Designing a minibinder against segregation and condensation protein B

The target is bacterial segregation and condensation protein B: MTMNSDELAGIIEGILFGAGEVVSITELCKCLEKSRSEVQFALEILKQDYQSSARGIRLVQVKDAYQLSTKPDYYGYIKEITKHQEKTGLSRAALETLAIIAYRQPVTRLSVDELRGVSSSSAIQRLLDRGLICDGGRLEAPGRPILYKTTNVFLKTMGFTSLKEIPEFEVFSQGKQESFDLQKLDGEQVKDMSSSELLSTMLENTIGDAKILEVTS

The starting binder is a 66-residue minibinder: MDFNEILSEDEREVVRLMLELMHVLGEYKRKVNAGDISEEEEEELMDEAIKLALKIARIQIKMRNQ

The binder has an opening loop and two helices. In the starting model, the loop lies near target L132 and T157, the first helix runs across a largely nonpolar surface including L95, A99, Y103 and M158, and the second meets the target helix bearing M202 and T206. All structures and binding effects here are computed, not measured.

Each candidate is made from the current lead, which begins as the starting binder, and is compared with it. Mutations are always in the binder, and every residue numbered above 66 belongs to the target.

What happens with L19Y, E27W and R30I? The candidate ranks lower and is set aside. In the first helix, L19 rests against target A99, Y103 and F160, while E27 only grazes F169 and R30 has no regular partner. A larger, more polar tyrosine may fit that site poorly, but the candidate cannot be placed reliably on the target, so this is an inference.

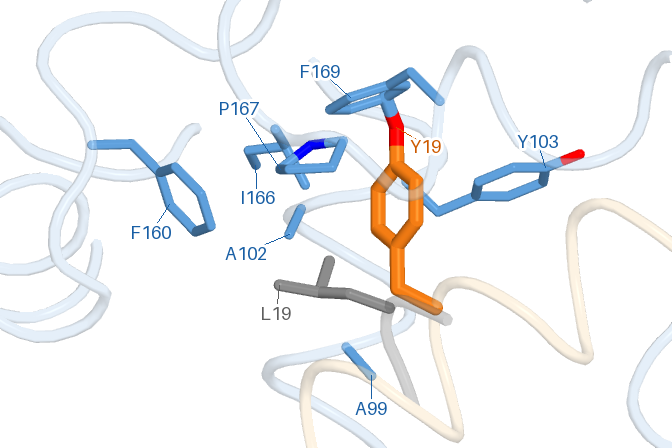
L19Y near target A99, Y103 and F160, with the old side chain gray, the new one orange and target residues blue. Throughout, dashed lines are the polar contacts of just the one model drawn; a bond that most other predictions lack is treated as absent in the text.

How do R12L and R58E fare? They are expected to reduce affinity sharply. R12, in the first helix, lies against target T157 and M158, a reminder that arginine can pack as well as carry charge. R58, in the second, merely brushes L213. The mutations remove two positive charges and add a negative one, and no dependable pose remains to show which change matters.

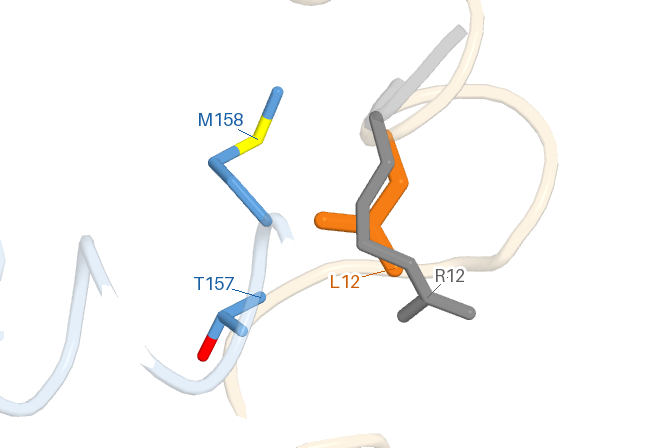
R12L beside target T157 and M158.

What about E5R with L21F? The ranking is essentially unchanged, so the lead stays. Loop residue E5 makes a backbone hydrogen bond to target K79 but sits near the like-charged E80, and L21 in the first helix contacts L199. Neither replacement holds a steady contact. The binder shifts, L7 gains target L90, and M18 and M22 lose some packing. Relief of charge repulsion may offset the losses.

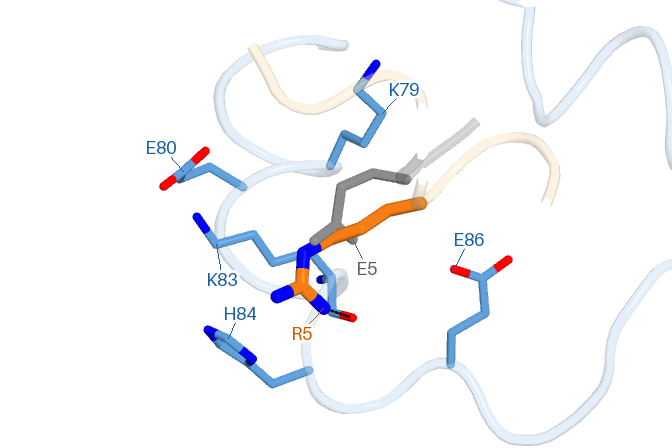
E5R near target K79, E80 and K83.

What do E11V and A57I do? The candidate ranks far lower, with no trustworthy pose. E11, early in the first helix, hydrogen-bonds to the backbone of target L90 and lies against L95. Valine's side chain cannot make that bond. In the second helix, little A57 nestles against target T206 and I207, where isoleucine may be too bulky.

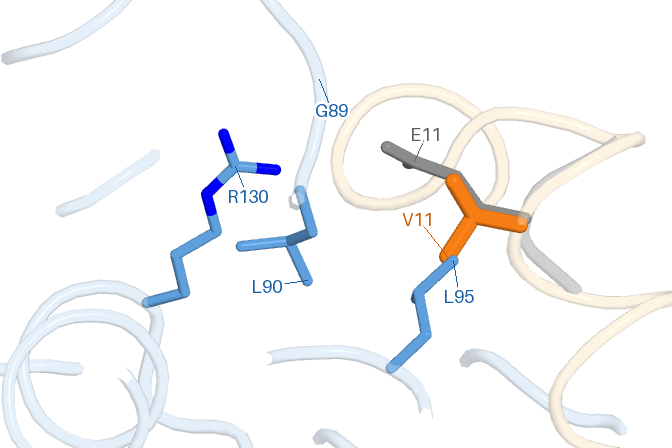
E11V near target L90 and L95, laid onto the lead's pose.

How does L7F combined with A53L compare? Predicted affinity drops steeply, and the binder's placement becomes uncertain. Loop residue L7 contacts target L132 and T157, and A53 in the second helix meets M202 and T206. Both mutations add nonpolar bulk where contact already exists, so crowding at either site is plausible.

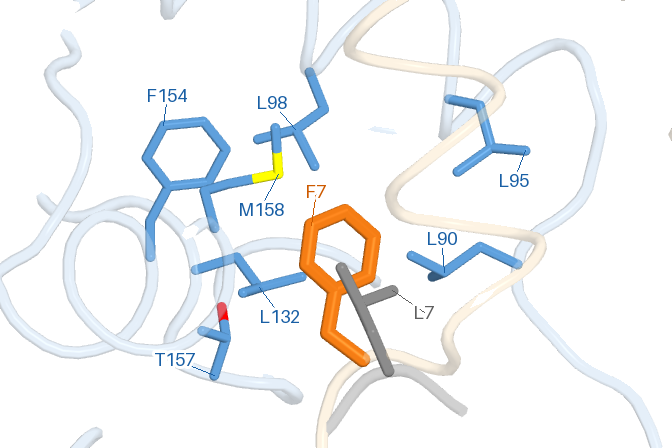
L7F among target L90, L132 and T157.

And L7Y together with E11V? This pair ranks much lower and yields no reliable complex. Tyrosine puts a large ring where leucine meets target L132 and T157, while valine again removes the group able to bond to L90. Both aromatic replacements of L7 have a companion mutation, so their own cost is unknown.

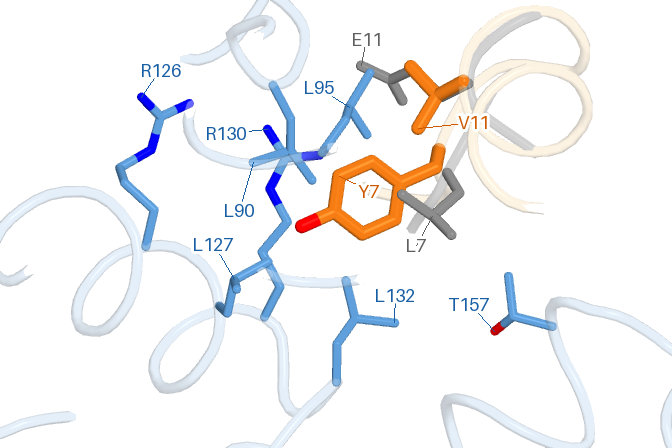
L7Y and E11V near target L90, L95 and L132, laid onto the lead's pose.

What follows from R12Y and M18R? A large loss of affinity is predicted. M18, midway along the first helix, is surrounded by target L95, E96, A99, L199 and L203. Burying a charge among these mostly nonpolar neighbors could be costly, even with E96 nearby. Tyrosine also replaces the flexible arginine against T157 and M158, and without a credible pose the effects cannot be separated.

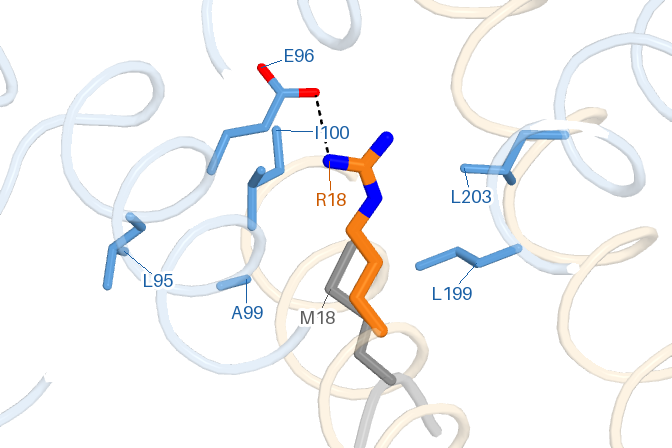
M18R among target L95, E96, A99, L199 and L203.

Where do I6Y, M18S and E42W leave the design? It ranks lower, with its position unresolved. Loop residue I6 packs against target L132 and V153, and its backbone bonds to R130. Tyrosine may disturb that fit, while serine would leave much of M18's space empty. Serine and arginine thus both depart from the nonpolar bulk this site seems to suit. E42, in the second helix, has no lasting contact to lose.

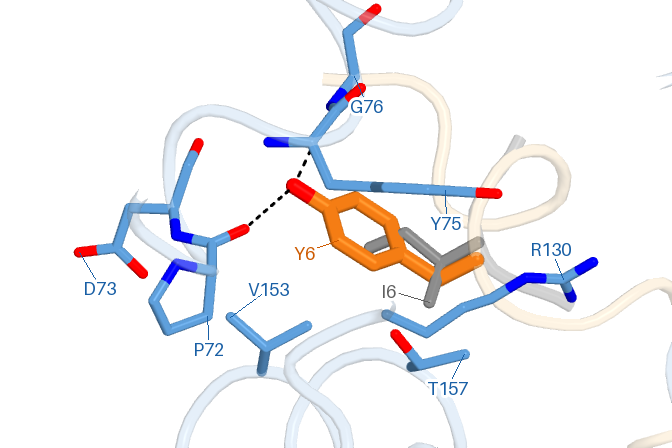
I6Y near target R130, V153 and T157.

What is the effect of F3T with R12S? The pair is expected to reduce affinity greatly. F3 in the loop leans on target K156, and R12 on neighboring T157 and M158. Both replacements are small and polar and may leave this patch uncovered, though no convincing pose is available to check.

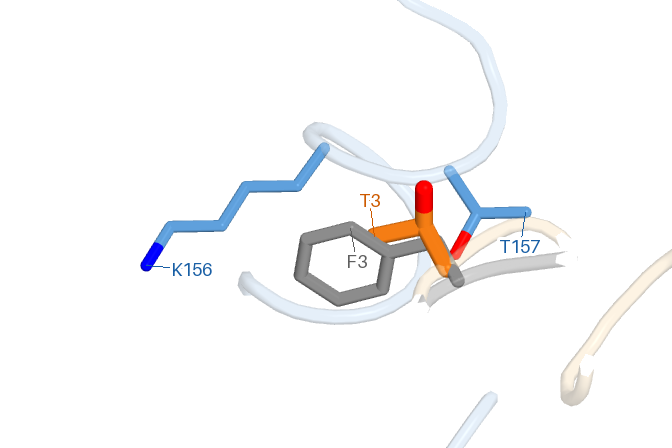
F3T beside target K156 and T157.

How about R12N and A57F? The candidate falls far below the lead and has no settled placement. Asparagine lacks arginine's reach and charge beside target T157 and M158. Phenylalanine, like isoleucine earlier, demands more room than alanine against T206 and I207. Either could account for the drop.

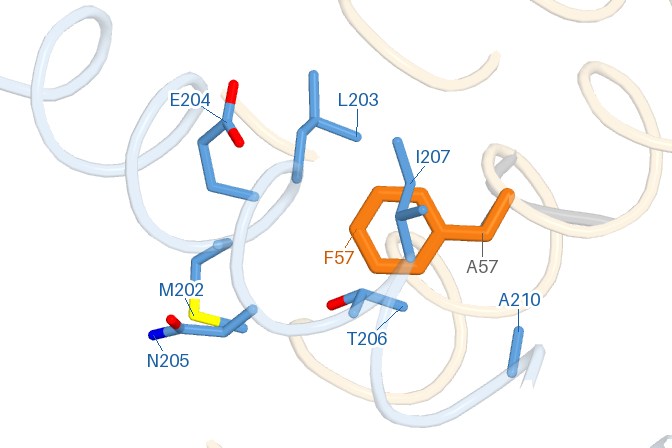
A57F near target T206 and I207, laid onto the lead's pose.

What comes of E11M, H23I and R30V? Modelled affinity is much lower, and the pose is unreliable. Methionine roughly matches glutamate's length but lacks its carboxylate, so it is a poor partner for the backbone of target L90. Farther along the first helix, isoleucine replaces the H23 ring that rests on P167, while R30 has no stable contact to give up.

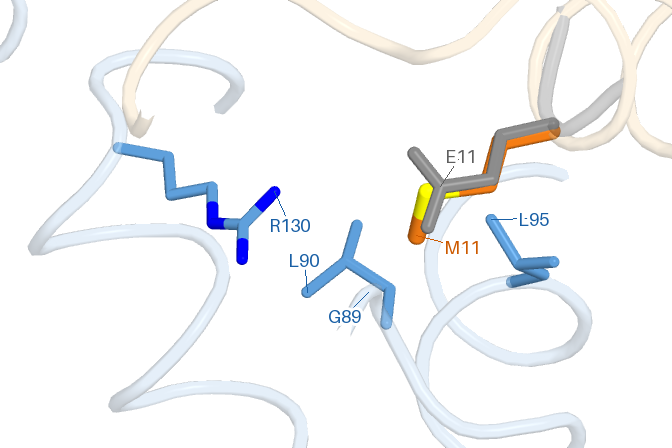
E11M near target L90 and L95, laid onto the lead's pose.

How do R12H, R30W and R58I perform? They rank far lower, leaving no interpretable interface. Of the original residues, only R12 packs appreciably on the target, at T157 and M158. Leucine, tyrosine, serine, asparagine and now histidine at position 12 all accompany large drops. That suggests arginine's length or charge matters, although none of these mutations is tested alone.

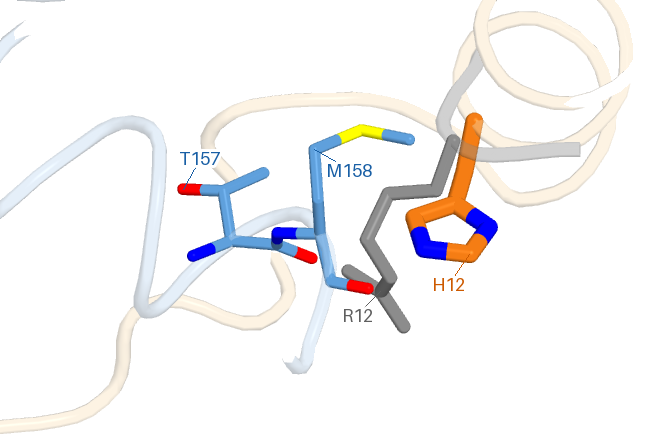
R12H beside target T157 and M158.

What changes with M1N, G26T and R30M? Predicted affinity stays about level, and the mutations are not kept. In the first helix, G26 bonds to target S195 through its backbone. Threonine also bonds to S195 and adds packing on F172, while M30 reaches V171. Elsewhere, binder L7 gains L90 and L25 gains L199, but M18 loses L199, and the faint touch of position 1 on D73 disappears. New contacts do not necessarily raise the ranking.

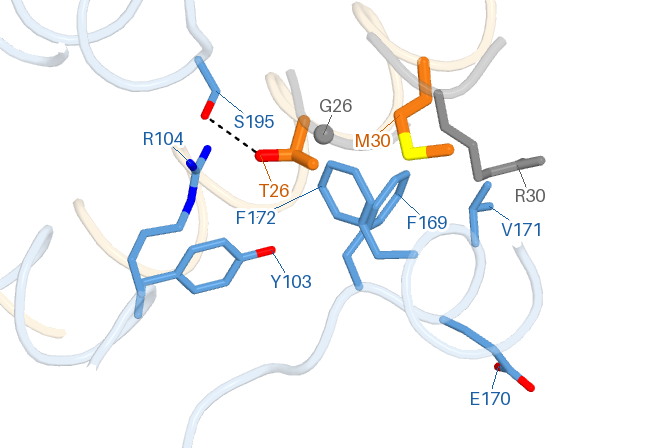
G26T and R30M near target V171, F172 and S195.

What do M1P, V14F and M22L bring? The candidate ranks higher and becomes the current lead. In the first helix, V14 contacts target L95, and the larger phenylalanine extends to E96 too. L22 retains methionine's packing on A99, I100 and Y103 but lets go of S196 and L199. At the binder's tip, P1 grazes Y77 instead of D73.

The pose shifts: binder E42 forms a salt bridge with K191 and M63 reaches L95, while M18 loses L95 and H23 loses P167. Broader coverage by the ring and a less flexible residue at 22 may help, but the credit belongs to the set.

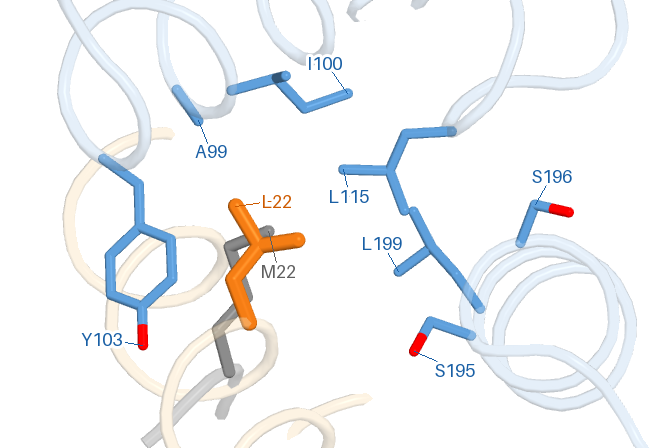
M22L among target A99, I100 and Y103.

What happens when this lead takes F3Y and A53N? They are expected to enhance affinity, and both carry forward. In this lead, F3 only skims target D73 and T157, whereas Y3 settles against V153, K156 and T157. In the second helix, A53 packs on M202 and T206 and bonds to T206 through its backbone, but N53 has no steady contact.

As the binder moves, H23 regains P167 and L25 gains L203, while L19 loses A102, Y28 loses V190 and the E42 salt bridge breaks. Better seating of the loop may outweigh these losses, though tyrosine's contribution is not isolated.

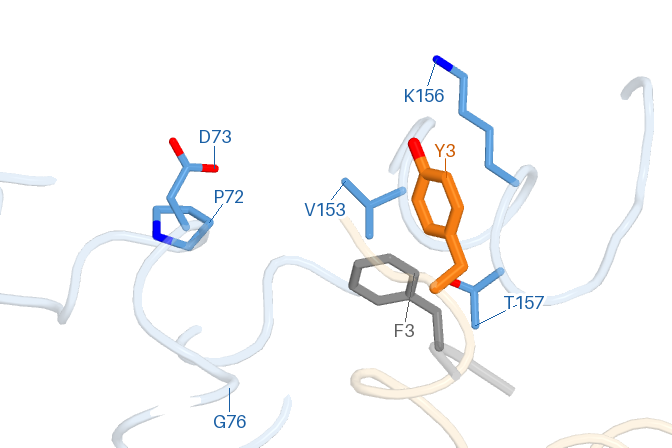
F3Y near target V153, K156 and T157.

How do K29V and I50Q turn out? The candidate ranks higher and takes over as lead. K29, late in the first helix, has no consistent contact in the preceding lead, but valine packs against target S195, L198 and L199. A compact nonpolar side chain plausibly suits those leucines better than a charged one. Q50, in the second helix, only brushes L213, where isoleucine had no regular partner.

With another shift in pose, binder Y28 meets M202, N33 bonds to S195 and N53 bonds to the backbone of T206, although L25 loses L199. The gain may come from this wider rearrangement too.

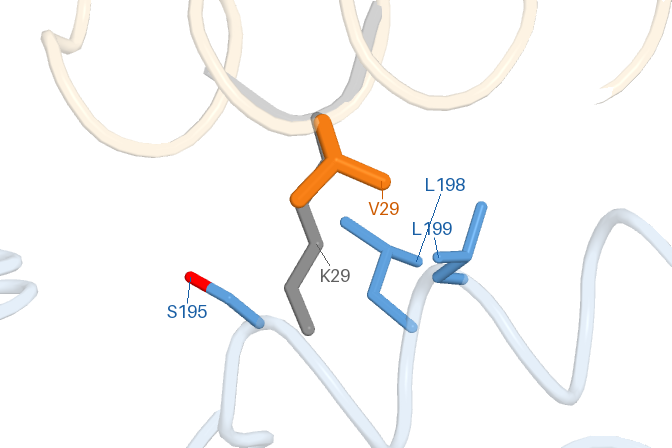
K29V near target S195, L198 and L199, with the old binder laid onto the new pose.

What about E11L and A34L? Expected affinity falls sharply, no firm pose emerges, and the lead stands. A34, in the first helix, has no persistent target contact, which directs suspicion to E11. Leucine might still pack on target L95 but, like valine and methionine, cannot replace glutamate's bond to the L90 backbone.

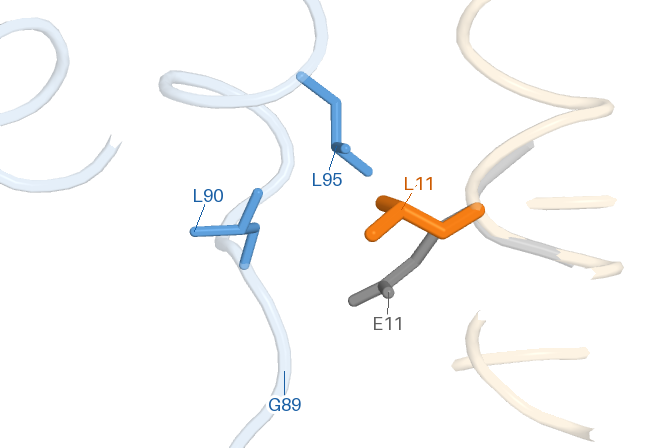
E11L near target L90 and L95, laid onto the lead's pose.

What results from L19E and N33S? The candidate ranks much lower, lacks a dependable pose and is dropped. L19 sits among target A99, Y103, F160 and I166, an unfavorable setting for a charge. Together with the earlier tyrosine result, this suggests the site prefers a medium-sized nonpolar residue. The shorter serine may also miss N33's hydrogen bond to S195.

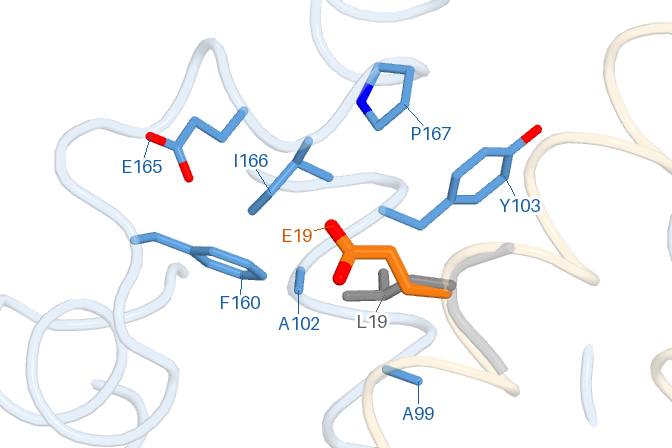
L19E among target A99, Y103, F160 and I166, laid onto the lead's pose.

The best design carries M1P, F3Y, V14F, M22L, K29V, I50Q and A53N. It ranks far above the start and has a confidently predicted interface. Its sequence is: PDYNEILSEDEREFVRLMLELLHVLGEYVRKVNAGDISEEEEEELMDEAQKLNLKIARIQIKMRNQ

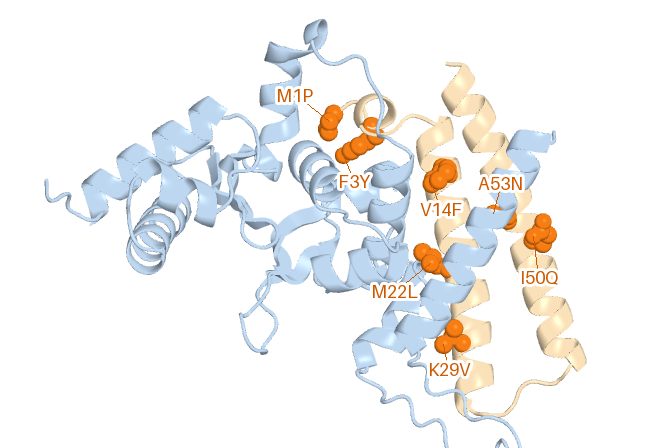
The final complex, with the target pale blue, the binder pale orange and side chains that differ from the start as orange spheres.

What does this target want from a binder? The predictions favor a nonpolar face along the first helix: F14, V15 and M18 over target L95, E96 and A99; L19 and L22 against A99 and Y103; and L21, L25, Y28, V29 and V32 along the helix from S195 to T206. In the loop, they favor a ring at position 3 and aliphatic residues at 6 and 7, covering L132, K156 and T157.

The models also favor keeping E11 for its bond to the L90 backbone and R12 against T157 and M158. Asparagines at 33 and 53 add hydrogen bonds to S195 and T206, and R64 forms a salt bridge with E214.

The predictions argue against replacing R12, nonpolar substitutes for E11, charged or polar residues at 18 and 19, aromatic rings at 6 and 7, and added bulk at 57. Because every candidate combines mutations, these preferences remain inferences, best supported where different replacements point the same way.